# Recognition of an alphaproteobacterial cytochrome c by a minibinder

The target is cytochrome c from Alphaproteobacteria, with this sequence: MSYCTILPQLIAAALFLLGPSPAFAEELALPPGAETAGNALPGEIMLRAAPLMQAGRGDEATFWFYAGQLRWRSRLNGGPAQDPTGEPALFSSLFETLGPPINNWAFGDIPKLERTIDAVLLWDAHYPDPSLDPVVHERMRAGLRDLRDQIGREAGMIRAERASRGLENR

Its binding site is a helical surface where aromatic and aliphatic side chains lie among polar and charged ones.

The 67-residue minibinder starts from this sequence: MDYEKEAKKVAKENGYSEKQQKDFAKFVLKKAKESASDEKDLEKKLKKYIKKYGSWFPYIAPELLAE

Predicted structure:
Amino acid sequence: MSYCTILPQLIAAALFLLGPSPAFAEELALPPGAETAGNALPGEIMLRAAPLMQAGRGDEATFWFYAGQLRWRSRLNGGPAQDPTGEPALFSSLFETLGPPINNWAFGDIPKLERTIDAVLLWDAHYPDPSLDPVVHERMRAGLRDLRDQIGREAGMIRAERASRGLENR
Amino acid sequence: MDYEKEAKKVAKENGYSEKQQKDFAKFVLKKAKESASDEKDLEKKLKKYIKKYGSWFPYIAPELLAE
């Protein structure tokens, strides 16, 4: 049935043209493994950042650090009550271990950090975790958007503060 | 007002870890003290900064960035 086959192809083409520009989507190439990470536990996602950071792949490490945080905060805040010495303690430990080196790297290039946060939000929307409470998860997503907007507004001040401390500004 | 209770409420709503809840309360108090002109203004600033920072603070925890 040619009409049925042609119509879905035209709708798909129209949706492609109406979405983010092809150049923008191509610049937001997701890190390797992003296509299958939507089903991973947030701790597994966040842990991907560690070897990448150690290998000098800071932008990839930044992506996984924020992606894992987004999902884990949604899970911990929206799920059943948890033993505070279990998963919440693991999240706190990983954040304290990974956060300082990754954020020190990431804030060295504010435009890149903003694009990384956008990529995380696009990844999250394209590969959703259906186990998360949608109201809670939207709140966590809004917080990440607020971060992106805040660092964009204050980029000059952030760069000046980093320079005064002898930190890298790329 | 009981700013620690309000900060804990915001922290819980935004998925903070227990460490982050403590750090948020310290951060908000530090920021409010740096800008407040008197104790009445301090309370106003605490409420303002709990709202301003509560949604995004846990992603970066500023004290950790100083390292």
């Amino acid at each position: 049935m040619s009409y049925c086959t042609i119509l879905p192809q035209l709708i798909a083409a129209a949706l492609f043209l109406l979405g983010p520009s092809p150049a923008f989507a191509e610049e937001l190439a997701l890190p390797p493994g992003a296509e299958t990470a939507g089903n991973a536990l947030p701790g597994e996602i966040m842990l991907r950042a560690a070897p990448l950071m150690q290998a000098g792949r800071g932008d990839e490490a930044t992506f996984w650090f924020y992606a894992g945080q987004l999902r884990w905060r949604s899970r911990l805040n929206g799920g059943p009550a948890q033993d505070p010495t279990g998963e919440p303690a693991l999240f706190s430990s990983l954040f304290e271990t990974l956060g300082p080196p990754i954020n020190n790297w990431a804030f060295g290039d504010i435009p890149k950090l903003e694009r990384t946060i956008d990529a995380v939000l696009l990844w999250d929307a394209h590969y959703p975790d259906p186990s998360l409470d949608p109201v809670v998860h939207e709140r966590m997503r809004a917080g990440l958007r607020d971060l992106r907007d805040q660092i964009g507004r204050e980029a000059g001040m952030i760069r000046a503060e980093r320079a005064s401390r002898g930190l890298e500004n790329r | 007002m009981d700013y620690e209770k309000e900060a804990k409420k915001v922290a819980k709503e935004n998925g903070y870890s227990e460490k982050q809840q403590k750090d948020f309360a310290k951060f908000v108090l530090k920021k409010a003290k740096e800008s407040a002109s008197d104790e009445k203004d301090l309370e106003k600033k605490l409420k303002k900064y709990i709202k301003k920072y509560g949604s995004w603070f846990p992603y970066i925890a500023p004290e950790l960035l100083a390292e």

The binder's C-terminal loop sets Trp56, Tyr59 and Ile60 around target Leu147, while its second helix offers Lys19 to target Glu96 in a salt bridge. All structures and outcomes here are computed predictions, plausible but untested by experiment. Each design is made from, and compared with, the best so far, called the template.

## p.Gln20Ile + p.Leu65Glu + p.Ala66Gly

Binder Gln20, in helix 2, grazes target Phe91 and Phe95; tail residues Leu65 and Ala66 have no steady contact. The design ranks lower and is dropped. No reliable binding mode emerges, so the cause is unclear.

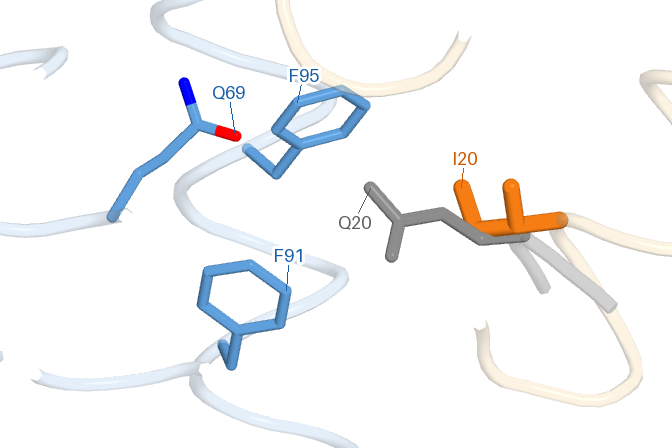
The mutation p.Gln20Ile appears beside target Gln69, Phe91 and Phe95, with the old side chain gray, the new orange and the target's residues blue. Dashes in these pictures mark polar contacts in a single prediction; the text goes by what most predictions agree on, which may be fewer bonds.

## p.Ile60Met + p.Leu64Ile

Binder Ile60 rests against target Phe107 and Leu147, while binder Leu64 has no regular partner. The ranking hardly moves, and the template stays. The methionine only brushes target Phe95, Asn103 and Leu147, suggesting some tolerance for looser aliphatic packing.

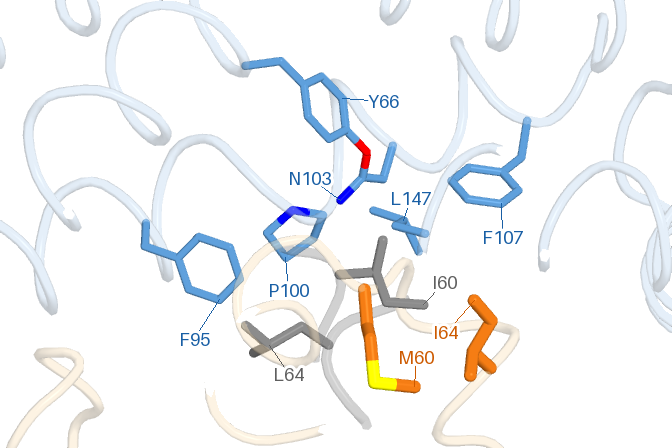
The mutations p.Ile60Met + p.Leu64Ile are shown with target Phe95, Asn103, Phe107 and Leu147.

## p.Glu13Tyr + p.Ala61Val

In helix 1, binder Glu13 makes backbone hydrogen bonds to target Asn77 and Arg139; binder Ala61 skims target Phe95. This design ranks about level and is not kept.

The pose shifts, leaving the tyrosine lightly against target Leu76 and Pro88 and the valine unengaged. Binder Ser55 and Trp56 leave target Asp146 but find other partners, which may compensate.

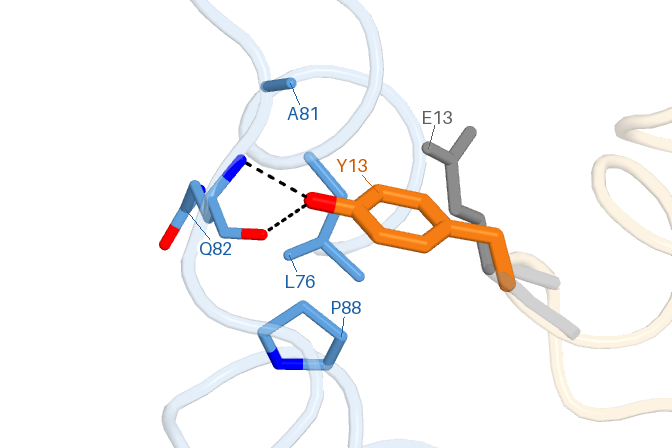
With the old binder laid onto the new pose, p.Glu13Tyr appears among target Leu76, Ala81, Gln82 and Pro88.

## p.Ile60Val + p.Ala66Glu

Binder Ile60, lying on target Phe107 and Leu147, loses a carbon, and the unengaged tail residue Ala66 becomes acidic. The design ranks higher and becomes the template.

Valine keeps both hydrophobic partners, and the glutamate merely grazes target Glu161. Binder Lys52 gains a salt bridge to target Glu154, while binder Tyr59 exchanges target Leu147 for Gly143. The smaller side chain may let the loop settle differently, though neither mutation is tested alone.

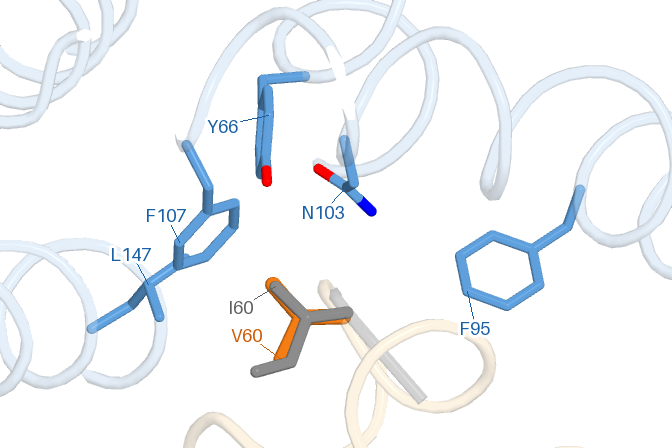
Target Tyr66, Phe95, Phe107 and Leu147 are drawn around p.Ile60Val.

## p.Trp56Asp + p.Val60Met + p.Ala61Leu

Binder Trp56 lies across target Asp146, Leu147 and Gln150. The valine meets target Phe107 and Leu147, and the alanine skims target Phe95. The result ranks far lower, with no dependable pose, and is discarded. Since methionine at 60 is tolerated earlier, suspicion falls more on the lost indole or the enlarged residue 61.

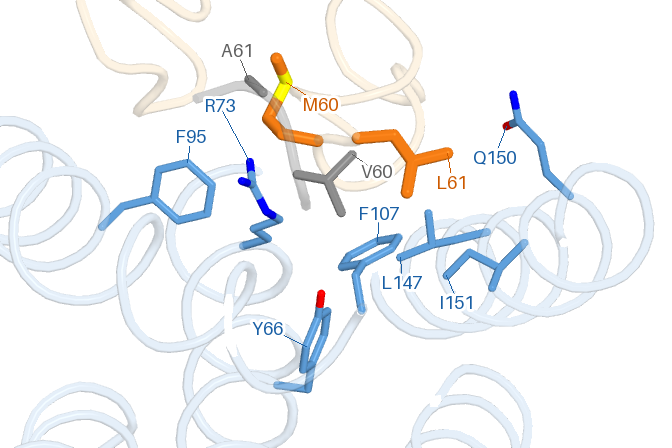
The mutations p.Val60Met + p.Ala61Leu appear with target Arg73, Phe95, Phe107 and Leu147.

## p.Ser55Ala + p.Tyr59Met

Binder Ser55 hydrogen-bonds to target Asp146. Binder Tyr59 nestles among target Tyr66, Gln69, Arg73, Gly143 and Leu144, and bonds to the backbone of target Met140. Ranking far lower, the design is set aside. Its placement is uncertain, plausibly because both hydroxyls and a well-enclosed ring disappear together.

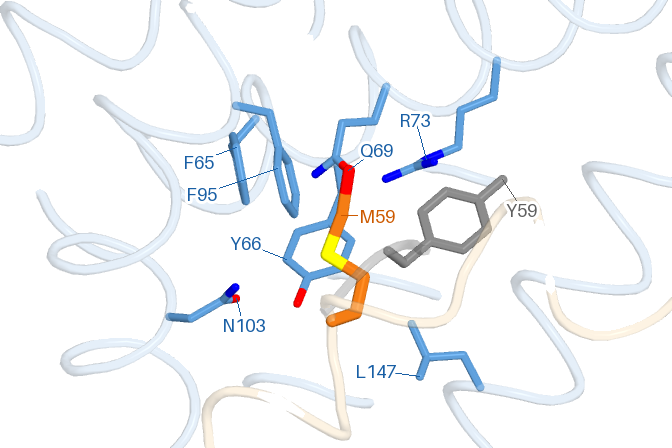
Target Tyr66, Gln69, Arg73 and Leu147 accompany p.Tyr59Met.

## p.Gly15Tyr + p.Pro58Val + p.Tyr59Leu

Binder loop residues Gly15 and Pro58 make backbone hydrogen bonds to target Arg73, against which the proline and binder Tyr59 also pack. The design ranks lower and is not retained.

It docks differently. The new tyrosine lies on target Leu76, Pro88 and Phe91, the valine takes target Phe107 and Leu147, and the leucine scarcely reaches target Asn103. These contacts apparently cannot replace those of the original tyrosine.

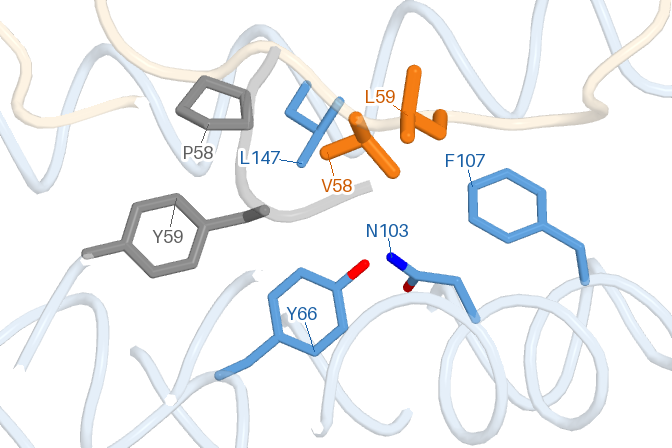
With the old binder laid onto the new pose, p.Pro58Val + p.Tyr59Leu appear beside target Tyr66, Asn103, Phe107 and Leu147.

## p.Ser55Ala + p.Glu63Asp

Binder Ser55 again gives up the hydroxyl that bonds to target Asp146; binder Glu63 has no steady partner. This pair ranks far lower and is dropped, lacking a credible pose. Shortening a free acidic side chain seems mild, so the serine is the likelier loss.

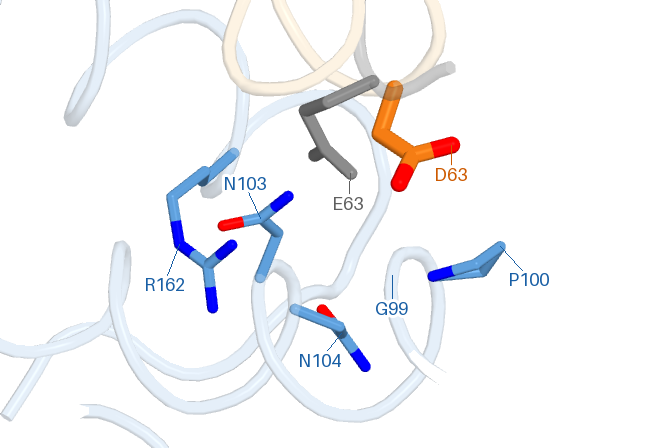
The mutation p.Glu63Asp is shown with target Pro100, Asn103, Asn104 and Arg162.

## p.Trp56Asp + p.Glu63Trp

Tryptophan leaves binder position 56, where it covers target Asp146, Leu147 and Gln150, and appears at the unengaged position 63. The design ranks far lower and is abandoned. No clear pose forms; aspartate probably sacrifices packing while bringing negative charge toward target Asp146.

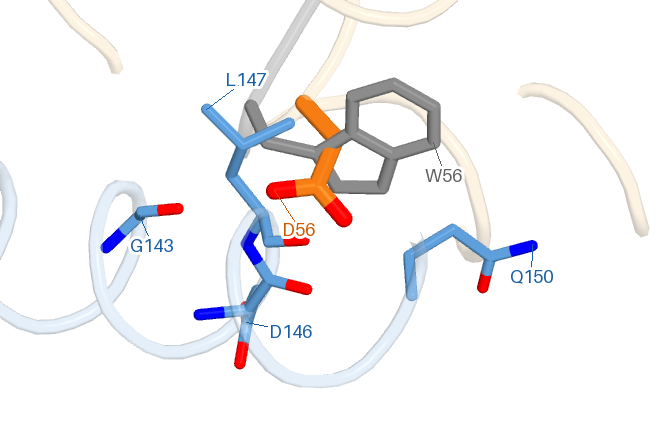
Laid onto the template's pose, p.Trp56Asp faces target Gly143, Asp146, Leu147 and Gln150.

## p.Lys12Leu + p.Trp56Lys + p.Val60Tyr

Binder Lys12, in helix 1, just reaches target Asn77, while binder Trp56 and Val60 share target Leu147. The ranking is far lower, and the template stands. The pose is unresolved. Lysine could complement target Asp146 but lacks the indole's flat face, and tyrosine may crowd position 60.

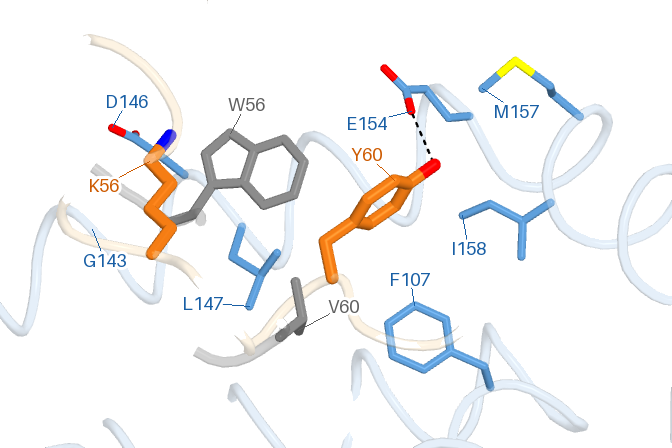
Target Phe107, Asp146, Leu147 and Glu154 are shown with p.Trp56Lys + p.Val60Tyr.

## p.Glu13Gln + p.Gln20Tyr + p.Trp56Leu

In this template, binder Glu13 only brushes target Asn77, Arg139 and Met140, and binder Gln20 hydrogen-bonds to target Arg73. The tryptophan still covers target Asp146, Leu147 and Gln150. The design ranks far lower and is discarded, with no trustworthy pose. Hydrophobicity alone may be insufficient at 56, although the other mutations could contribute.

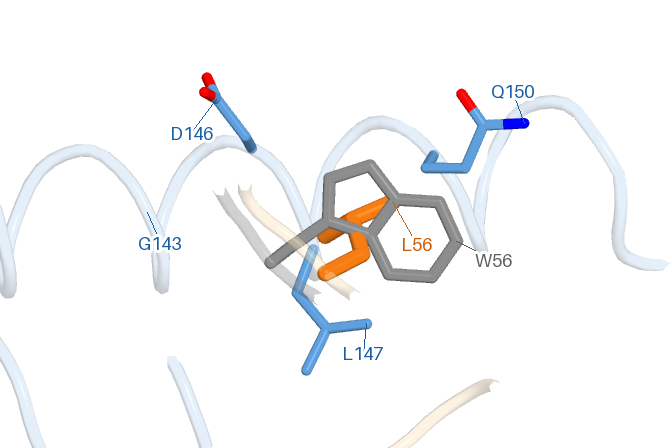
Superposed on the template's pose, p.Trp56Leu appears with target Asp146, Leu147 and Gln150.

## p.Tyr59Phe + p.Glu66Arg

Binder Tyr59 loses the hydroxyl that reaches the backbone of target Met140, and binder Glu66, grazing target Glu161, reverses charge. This design ranks lower and is not adopted.

Phenylalanine preserves the ring packing and the backbone bond to target Gln69, but not the bond to target Met140. The arginine sits near the like-charged target Arg165. Either cost might outweigh the gains, which include a salt bridge from binder Glu63 to target Arg162.

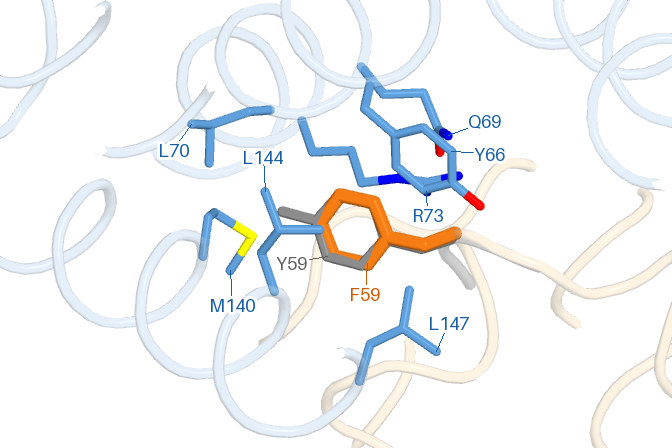
Target Tyr66, Gln69, Arg73, Met140 and Leu144 surround p.Tyr59Phe.

## p.Glu13Phe + p.Ala61Arg

Both binder residues make only glancing contact, the glutamate with target Asn77, Arg139 and Met140, the alanine with target Phe95. The design ranks far lower and is dropped. It cannot be placed reliably. Given the earlier tolerance of tyrosine at 13, a long, charged residue at 61 is the stronger suspect.

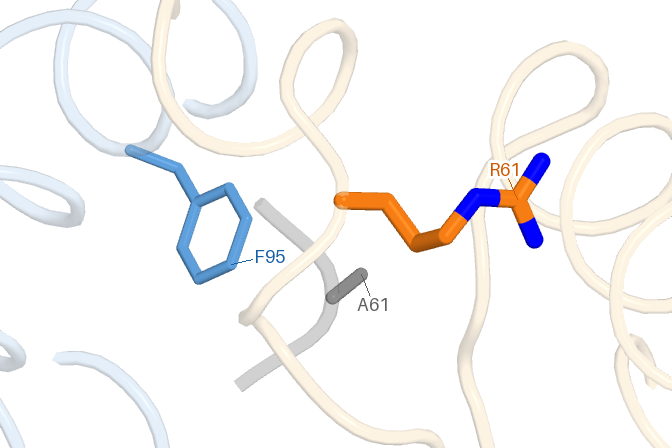
Overlaid on the template's pose, p.Ala61Arg is shown beside target Phe95.

## p.Glu13Asp + p.Ser55Asn + p.Tyr59Gln

Binder Glu13 sits loosely by target Arg139, binder Ser55 bonds to target Asp146, and binder Tyr59 packs among target Tyr66, Gln69 and Leu144. The combination ranks far lower and is left behind, without a settled pose. Amides can hydrogen-bond, but probably reproduce neither serine's short reach nor tyrosine's broad surface.

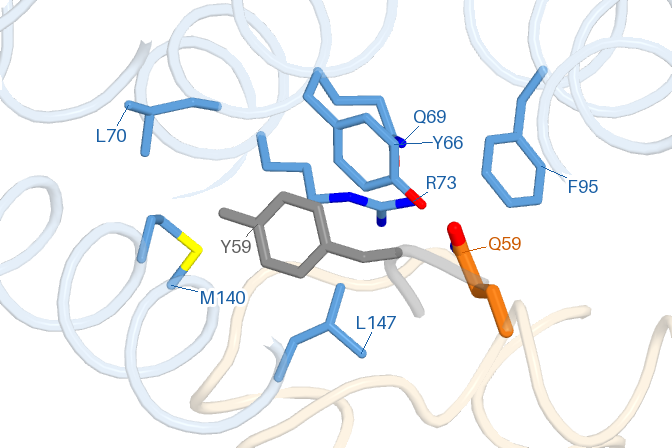
Placed on the template's pose, p.Tyr59Gln appears among target Tyr66, Gln69, Arg73 and Met140.

## p.Glu13Met + p.Asn14Ser

Binder Glu13 and Asn14 end helix 1, lightly touching target Arg139 and Met140. The design ranks far lower, so the template remains. No convincing pose is found, and such faint contacts do not explain the loss.

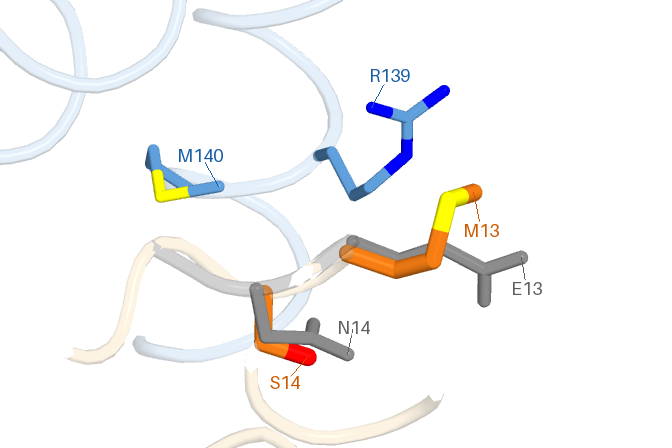
Laid onto the template's pose, p.Glu13Met + p.Asn14Ser are shown with target Arg139 and Met140.

## p.Ser17Thr + p.Pro58Gly + p.Glu67Leu

Binder Ser17, in the loop before helix 2, grazes target Ser92. Binder Pro58 meets target Arg73 through packing and a backbone hydrogen bond, and the binder's terminal Glu67 is unengaged. The design ranks far higher and becomes the template.

Threonine, with its extra methyl, packs against target Phe91 and Ser92, and binder Gln20 now rests on target Phe95. Glycine keeps the bond to target Arg73 and may let the loop relax. Leucine only brushes target Glu161 and Arg165. The credit cannot be divided among the three.

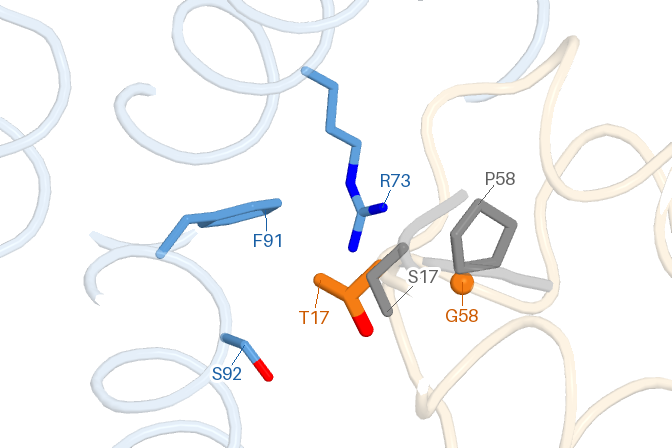
The mutations p.Ser17Thr + p.Pro58Gly appear with target Arg73, Phe91 and Ser92.

## p.Gln20Glu + p.Ser35Glu + p.Glu63Tyr

Binder Gln20 bonds to target Arg73 and lies on target Phe95. Binder Ser35, also in helix 2, has no steady contact, and binder Glu63 skims target Pro100. The ranking is essentially unchanged, and the template is kept.

Binder Glu20 forms a salt bridge with target Arg73. The tyrosine packs against target Asn103, Asn104 and Phe107 and hydrogen-bonds to target Arg162. Losses may offset these gains: binder Gly15 releases target Arg73, and binder Thr17 no longer packs against target Ser92.

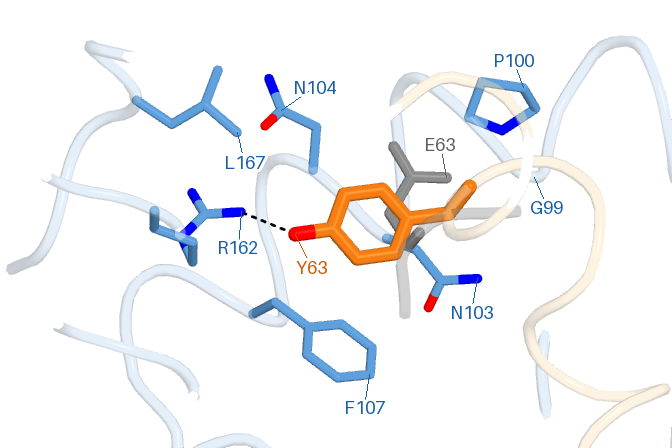
Target Asn103, Asn104, Phe107 and Arg162 are drawn around p.Glu63Tyr.

## p.Gly15Phe + p.Lys19Arg + p.Ser55Phe

Binder Gly15 makes a backbone bond to target Arg73, binder Lys19 pairs with target Glu96, and binder Ser55 bonds to target Asp146. The design ranks far lower and is discarded.

Binder Phe15 finds target Leu76 and Pro88, binder Phe55 leans on target Arg139, and the new arginine hardly meets target Glu96. All three polar links are gone, and the added packing seems a poor substitute.

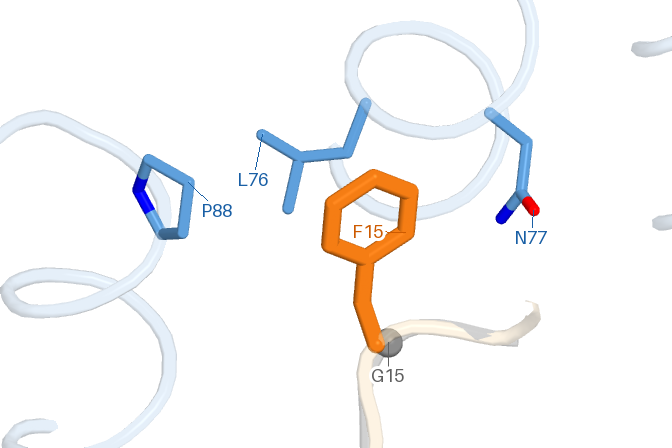
With the old binder laid onto the new pose, p.Gly15Phe appears beside target Leu76, Asn77 and Pro88.

## The resulting binder and the target's preferences

The best design carries p.Ser17Thr + p.Pro58Gly + p.Ile60Val + p.Ala66Glu + p.Glu67Leu. It ranks far higher than the start, and its interface is predicted with confidence.

Its sequence is: MDYEKEAKKVAKENGYTEKQQKDFAKFVLKKAKESASDEKDLEKKLKKYIKKYGSWFGYVAPELLEL

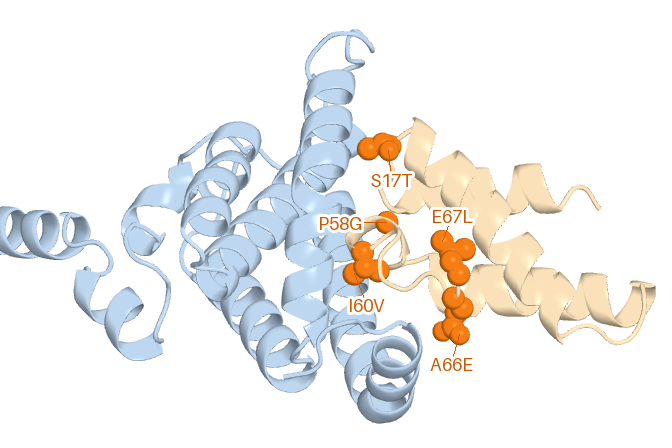
The final complex shows the target in pale blue and the binder in pale orange, with side chains that differ from the start as orange spheres.

The predictions favor an interface carried by the binder's C-terminal loop. It needs a small hydroxyl at 55 for target Asp146, tryptophan at 56 over target Leu147 and Gln150, and tyrosine at 59, combining ring packing with a bond to the target Met140 backbone. Every design altering these residues ranks lower, although each also carries other mutations. An aliphatic residue at 60, valine in the best design, suits target Phe107 and Leu147, and glycine suffices at 58 for the backbone bond to target Arg73.

Around this core, the favored binder has Gly15 and Gln20 bonding to target Arg73, threonine at 17 against target Phe91, and lysines at 19 and 52 pairing with target Glu96 and Glu154. The predictions argue against removing the loop's aromatic rings or trading polar links for bulk, and more tentatively against arginine at binder positions 61 and 66. Extra peripheral contacts bring no clear predicted benefit when existing ones are given up.